# Editing a minibinder against a DUF861 protein

The starting design is a 63-residue minibinder that lays a helix across its target, a DUF861 domain-containing protein from Aeromicrobium yanjiei, and pairs a strand with one of the target's own.

Target: MWERGGAVMVETLSLSLNENVEWTGGDPVPAERVIDGEPLFSTIRTVEQGAVTAGFWRCTPGRFQASRTGSDEVFTVIRGAGRVIADGSDAVQLAPGVVVVIRSGWSGVWEIDETIEKAFIITASS

Starting design: VRERLSSEDILLSAALRLSNTKNVRVVFLGAEEDEEAKRLAERLREKAEAAGRRIEVEFVFER

In silico complex, binder last:
């Protein structure tokens, strides 16, 4: 009967999609990852339970390297505009309503044109 | 005490719930030849069909 706990977690995130998030401050993306600009990010974690983390992420304009190891992420863009570009591949345009799954092992670049806010769920990969 | 869903089940259920449209477009980003991503996409299609929704899956893999 795993579904009730997982269903509550996913339902809680879905209800949060329409909330106004009060963002404060922001941390600079580490300089070694920055390609352009001075992107500042913030993370709000609403769920941390076992192998699952969920919440919201905001990042201001800029371009930076990113990768994912040991976990998968699914997110949807709430606000903003930009793209993600896997190494050697076409760009995926980001706009409100897009749903993206980033698999463990992915690497590429985030290019943010307008501050992006995303809702995410990160799960450990096996 | 609640039993846990597998990480895979949570990920796929979240993908469906994060879309609020009848037709869902999900983009998978991953490493080239990620066979597990293909399996996950098939599982996602099964979950969508069971929920009466149509899903479009796109893959973008690094070279």
């Amino acid at each position: 009967m795993w579904e009730r706990g997982g269903a509550v977690m996913v339902e809680t995130l879905s209800l949060s999609l329409n909330e106004n998030v009060e963002w404060t401050g922001g941390d600079p993306v580490p300089a070694e990852r920055v390609i352009d600009g001075e992107p500042l990010f913030s993370t709000i974690r609403t769920v941390e339970q076992g192998a699952v983390t969920a919440g919201f992420w905001r990042c201001t304009p800029g371009r930076f390297q990113a990768s994912r190891t040991g976990s998968d992420e699914v997110f949807t863009v709430i606000r903003g505009a930009g793209r993600v570009i896997a190494d050697g591949s076409d760009a995926v345009q980001l706009a409100p309503g897009v749903v993206v799954v980033i698999r463990s092992g992915w690497s590429g670049v985030w290019e943010i044109d307008e501050t992006i806010e995303k809702a995410f769920i990160i799960t450990a990969s096996s | 005490v609640r039993e846990r869903l597998s990480s895979e089940d949570i990920l796929l259920s979240a993908a469906l719930r994060l879309s609020n449209t009848k037709n869902v477009r999900v983009v998978f980003l991953g490493a080239e030849e990620d066979e597990e991503a293909k399996r996950l996409a098939e599982r996602l299609r099964e979950k969508a069909e069971a929920a009466g929704r149509r899903i479009e899956v796109e893959f973008v893999f690094e070279r």

The binder's first helix sets Ile10, Leu11, Ala14 and Leu18 against a sheet surface that includes target Val74, Ile121 and Thr123. Binder Val27 and Leu29 form backbone hydrogen bonds along target Val99, Val101 and Arg103, and the second helix rests against that arginine. Below, residues belong to the binder unless marked as the target's.

All structures and outcomes come from comparing computed models, not from measurement. Each variant is judged against its parent, the best design so far.

## L11Y

Leu11, in the first helix, touches target Asp72, Glu73 and Val74. Tyrosine here is predicted to be deleterious. It keeps target Val74 and reaches target Val101, while Ala14 loses target Ile121, suggesting that the larger ring disturbs how the helix sits.

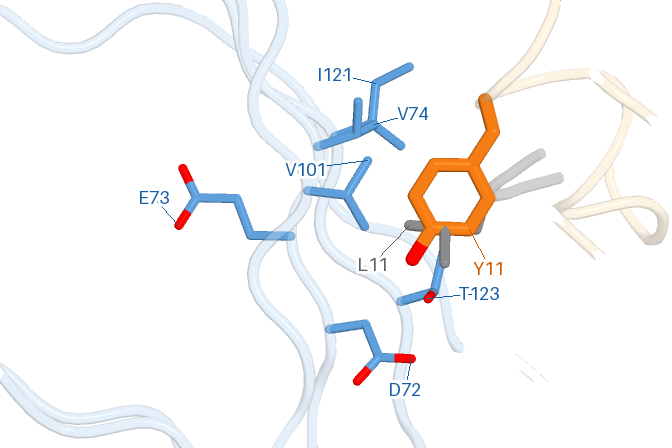
L11Y, with the old side chain gray, the new one orange, and target residues including Asp72, Val74 and Val101 blue. Throughout, dashed lines are the polar contacts of just the one model drawn; the text goes by what most predictions agree on, which may be fewer bonds.

## A37Q

Ala37, in the second helix, lies against target Arg103. With glutamine, the variant ranks far lower. Gln37 hydrogen-bonds to the arginine, but the pose shifts and Asp34 loses its salt bridge to it. There may be room for only a small side chain.

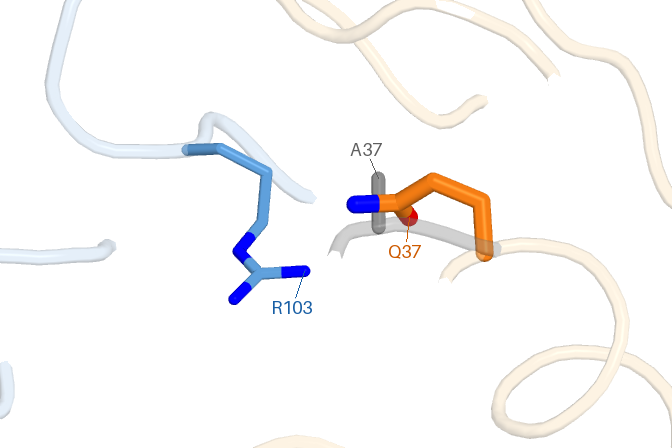
A37Q beside target Arg103.

## L29I

Leu29, on the pairing strand, nestles among target Val84, Val100, Ile102 and Trp106. Its isomer isoleucine ranks lower. The backbone pairing survives, but the side chain trades target Val84 for target Val92, and the Asp34 salt bridge disappears. Branching nearer the backbone probably fits this hydrophobic pocket less well.

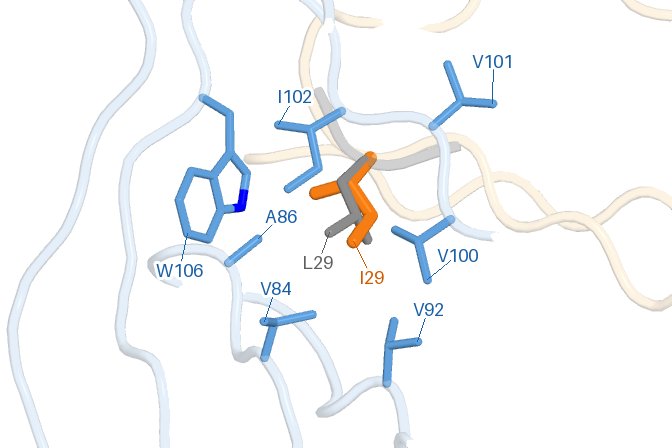
L29I among target Val84, Val92, Val100, Ile102 and Trp106.

## L29W and D34Q

Tryptophan replaces Leu29 in that pocket, and glutamine replaces Asp34, the loop partner of target Arg103. Together they are predicted to be strongly deleterious, and the binder cannot be placed reliably. Crowding, the lost charge or both could be responsible.

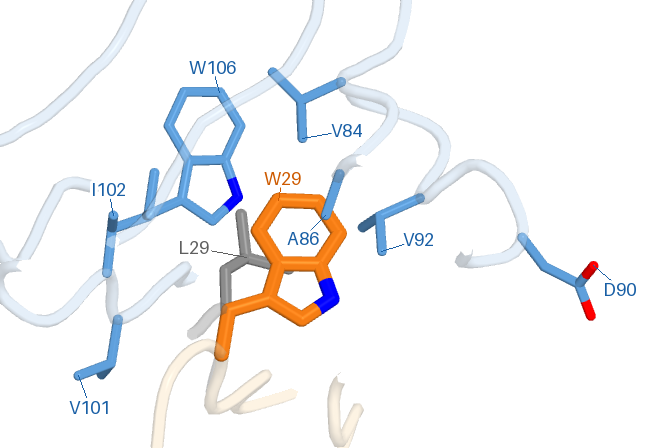
L29W with target Val84, Val92, Ile102 and Trp106.

## F28M

Phe28, on the pairing strand, covers target Val101. Changing it to methionine is predicted to be deleterious. Met28 only grazes the valine, so a flexible chain seems a poor substitute for the broad ring.

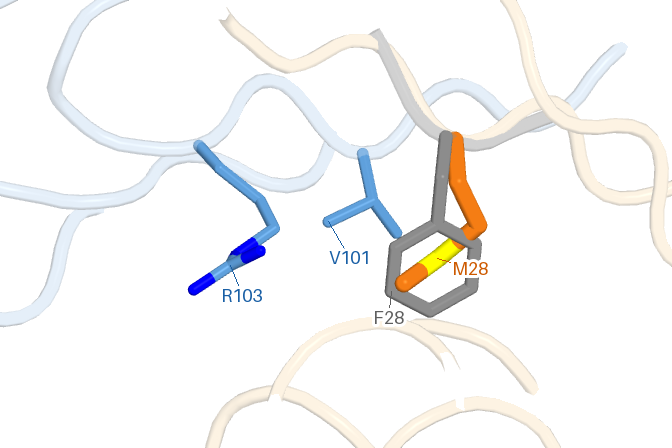
F28M near target Val101 and Arg103.

## E3Y and R17K

Glu3, a loop residue without a stable target contact, becomes tyrosine, while Arg17, touching target Val10 from the first helix, becomes lysine. The variant ranks lower. Tyr3 finds no partner, Lys17 merely brushes target Ser14, and the pose shifts. Losing arginine's reach may matter, but the edits cannot be separated.

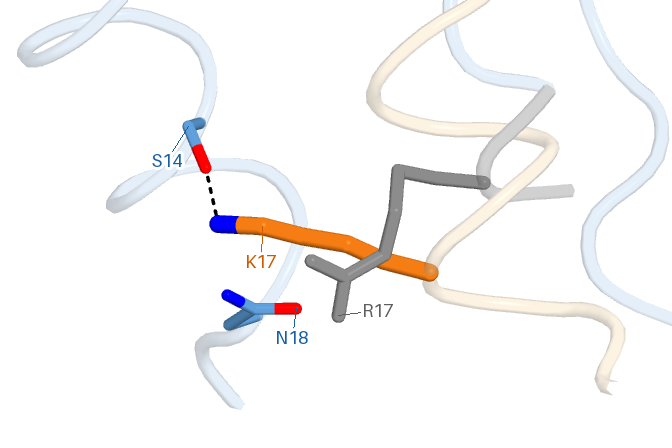
R17K near target Ser14 and Asn18, with the parent overlaid on the new pose.

## R4I and S6T

In the opening loop, isoleucine replaces Arg4, which leans on target Trp2, and threonine replaces the unengaged Ser6. The pair is predicted to be deleterious. Ile4 hardly reaches the tryptophan, Thr6 stays unengaged, and Ile10 loses target Val52 and Thr123. Arginine may suit the aromatic ring better, though either edit could be responsible.

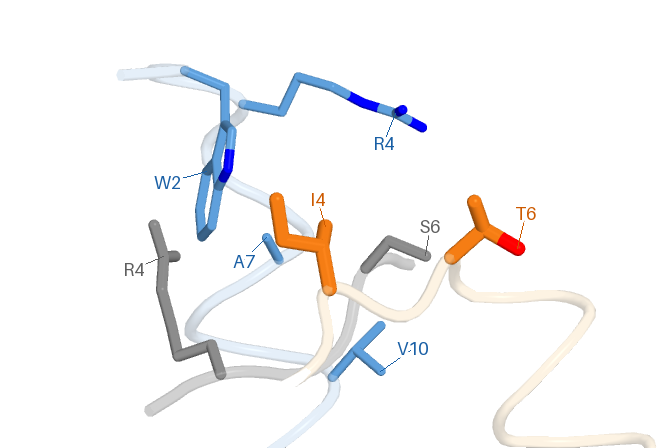
R4I and S6T near target Trp2, Arg4 and Ala7, with the parent overlaid on the new pose.

## V27I

Val27 pairs with the backbone of target Val99 and Val101 and touches target Val92. Isoleucine is predicted to be beneficial, and the edit is carried forward. Ile27 keeps the same partners, while Glu62 gains packing against target Ser107. The extra carbon plausibly fills space while preserving a branched shape that suits strands.

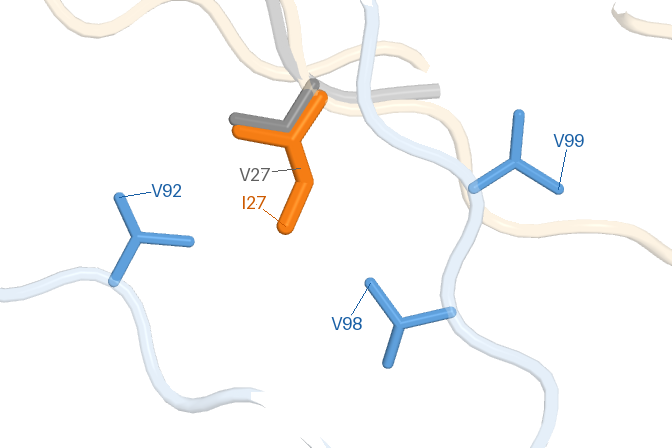
V27I beside target Val92, Val98 and Val99.

## L29I alongside Ile27

In the new parent, Leu29 contacts target Val100, Ile102 and Trp106. Isoleucine ranks lower here too. It adds target Val92, but Glu62 loses its packing on target Ser107. Shape appears to matter more than an additional neighbor.

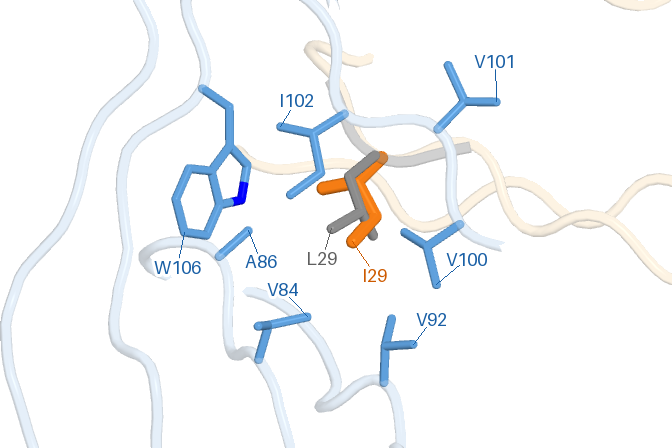
L29I with target Val92, Val100, Ile102 and Trp106.

## F61L

Phe61, on the second strand, makes a backbone hydrogen bond to target Ser89. Leucine is predicted to be strongly deleterious. The bond remains, so the contacts do not explain the result; perhaps the ring supports the binder's own fold.

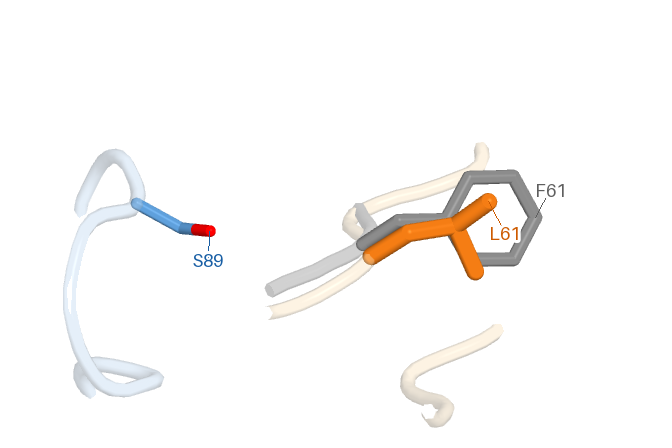
F61L beside target Ser89.

## L29K

Lysine takes the place of Leu29 against target Val100, Ile102 and Trp106. This variant ranks far lower, and its modelled position is uncertain. Burying a charge among hydrophobic side chains is probably too costly.

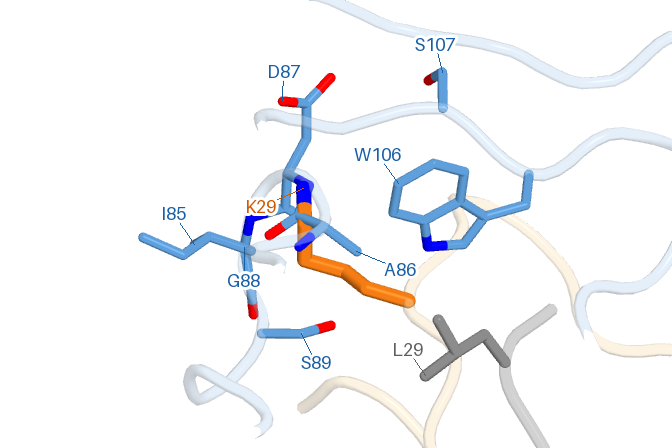
L29K overlaid on the parent's pose, near target Ala86, Asp87 and Trp106.

## L11K

Leu11, beside target Asp72, Glu73 and Val74, becomes lysine. The edit is predicted to be deleterious. Lys11 hydrogen-bonds to target Thr123 instead of pairing with the acids, while Ala14 loses target Ile121 and Leu18 loses target Val74. As with tyrosine, the helix seems to sit less snugly.

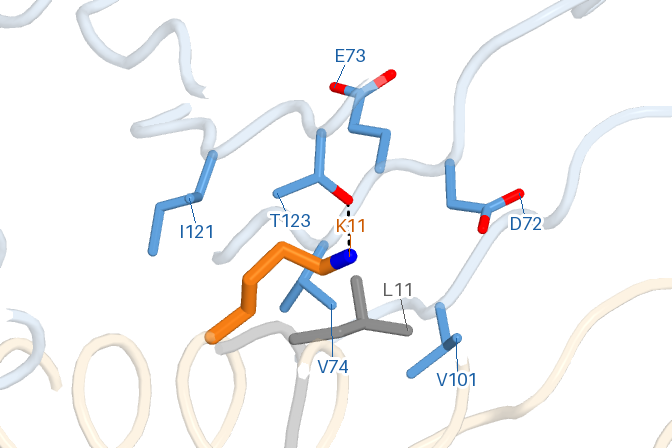
L11K among target Asp72, Glu73, Val74 and Thr123.

## R17M

In this parent, Arg17 touches target Val10, forms a salt bridge with target Glu11 and makes a backbone hydrogen bond to target Ser14. Methionine ranks lower. It holds no lasting target contact, suggesting that arginine's long, charged side chain helps secure this end of the helix.

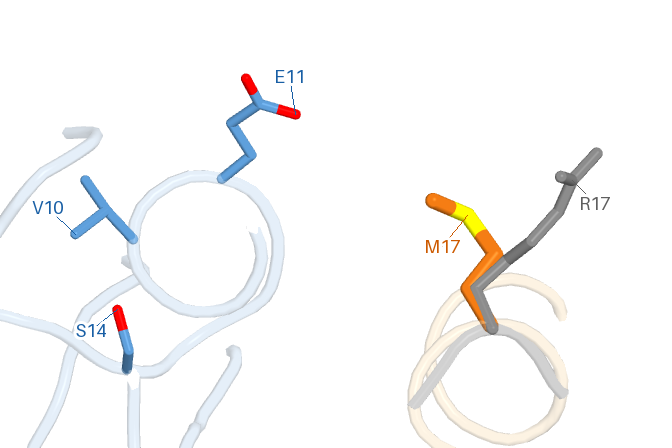
R17M near target Val10, Glu11 and Ser14.

## V1S

Val1, at the amino terminus, has no stable contact with the target. Serine ranks higher and is kept. It is equally unengaged, so the contacts offer no explanation, although a polar residue may suit an exposed chain end.

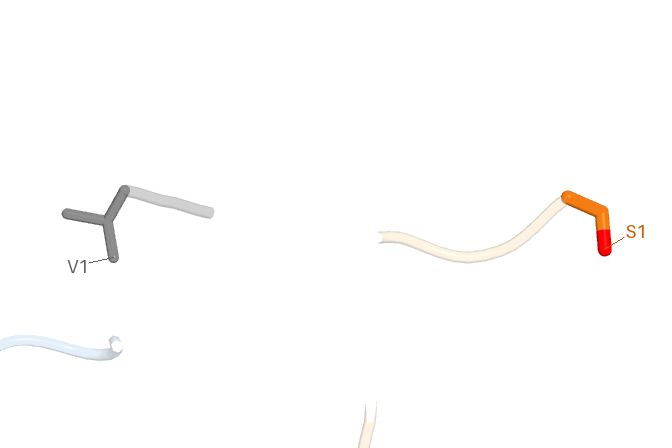
V1S with the parent overlaid on the new pose and no target residue close enough to draw.

## R25I

Arg25, on the pairing strand, only skims target Val99. Isoleucine is predicted to be strongly deleterious. It skims the same valine, while Ile10 exchanges target Thr123 for target Met9. These modest changes do not account for so large an effect.

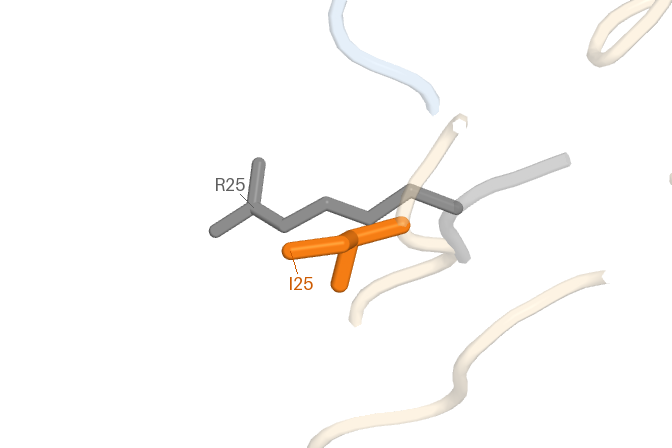
R25I, with no target residue within drawing range.

## S13R and E62N

Ser13, grazing target Val10 from the first helix, becomes arginine. Glu62, a loop residue that touches target Trp106 and hydrogen-bonds to target Ser107, becomes asparagine. The combination is predicted to be beneficial, and both edits are carried forward. Arg13 lightly meets target Ala7 and Val10; Asn62 retains the tryptophan contact and the bond to the serine's backbone. Removing a negative charge near target Asp87 may help, but neither edit is tested alone.

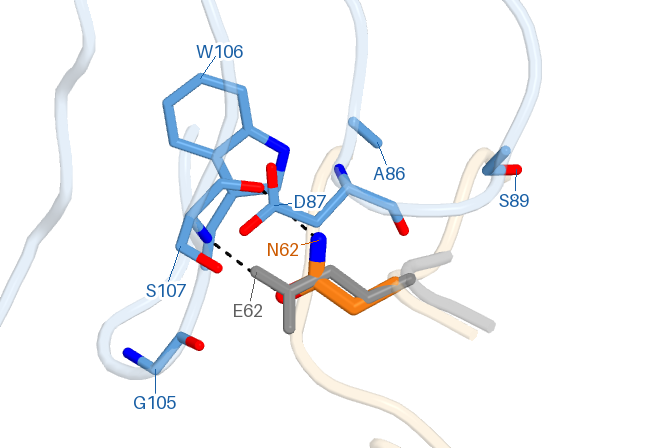
E62N near target Asp87, Trp106 and Ser107.

## R13W

Arg13, in light contact with target Ala7 and Val10, becomes tryptophan. The variant ranks far lower. Trp13 presses against target Val10, Leu13, Ser14 and Ile121, but Arg17 loses its salt bridge and Ala37 leaves target Arg103. The bulky ring apparently gains its contacts at the expense of more useful ones.

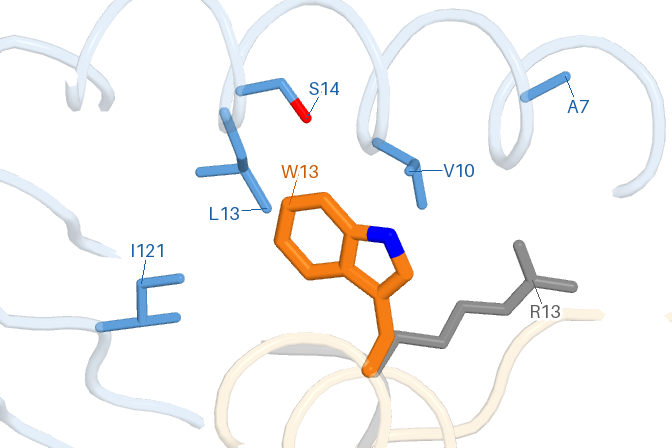
R13W among target Val10, Leu13, Ser14 and Ile121.

## I10D and L11Y

Aspartate replaces Ile10, which contacts target Gly6, Val52 and Thr123, and tyrosine replaces Leu11 over target Asp72, Glu73 and Val74. The predicted effect is strongly deleterious. Asp10 touches only target Gly6 and Met9, while Tyr11 swaps target Glu73 for target Thr123. Tyrosine alone ranks lower in an earlier parent; a charge at a hydrophobic position probably adds to the cost.

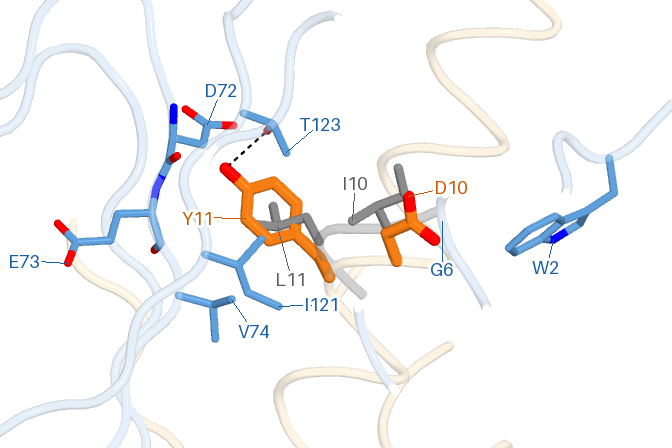
I10D and L11Y near target Gly6, Asp72, Val74 and Thr123.

## A14P

Ala14 rests on target Ile121 from the middle of the first helix. With proline, the design ranks far lower. The pose shifts, Pro14 meets target Leu17 and Thr76, and Ile10 loses target Val52 and Thr123. Proline cannot donate a backbone hydrogen bond and likely distorts the helix.

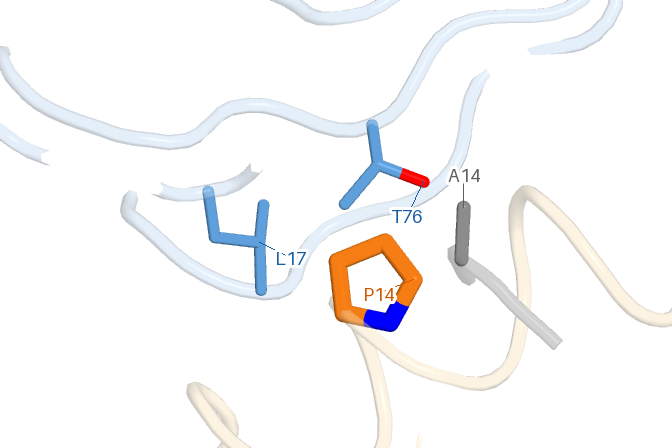
A14P near target Leu17 and Thr76, with the parent overlaid on the new pose.

## The final design

The best design carries V1S, S13R, V27I and E62N. It ranks far higher than the start, and its interface is predicted with confidence.

Final design: SRERLSSEDILLRAALRLSNTKNVRVIFLGAEEDEEAKRLAERLREKAEAAGRRIEVEFVFNR

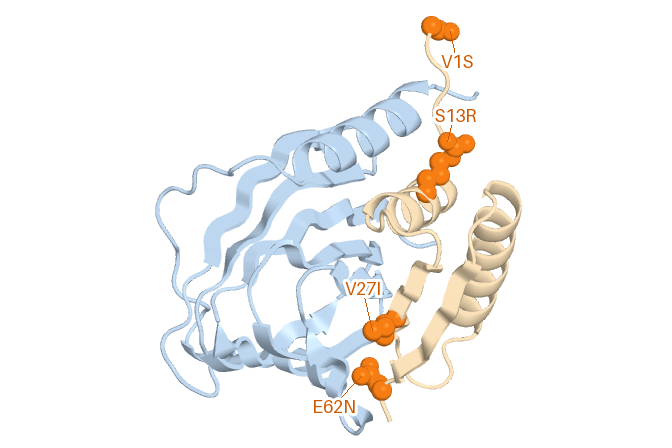
The final complex, with the target pale blue, the binder pale orange and side chains that differ from the start as orange spheres.

## What this target wants from a binder

The predictions favor a strand paired along target Val99 to Arg103, carrying closely fitted hydrophobic side chains: isoleucine at 27, phenylalanine at 28 and leucine at 29. On the first helix, they favor aliphatic Ile10 and Leu11, small Ala14, and Arg17 within reach of target Glu11. Leu18 also packs there, though it is never varied. Around target Arg103, the preferred designs keep acidic Asp34 and compact Ala37. Serine at 1 is favored, as are Arg13 and Asn62 taken together.

The models disfavor charges at the hydrophobic positions, large rings at 11 or 13, and proline within the first helix. They also favor keeping Arg25 and Phe61, whose importance the target contacts do not reveal. A new contact often fails to pay when established ones are lost alongside it.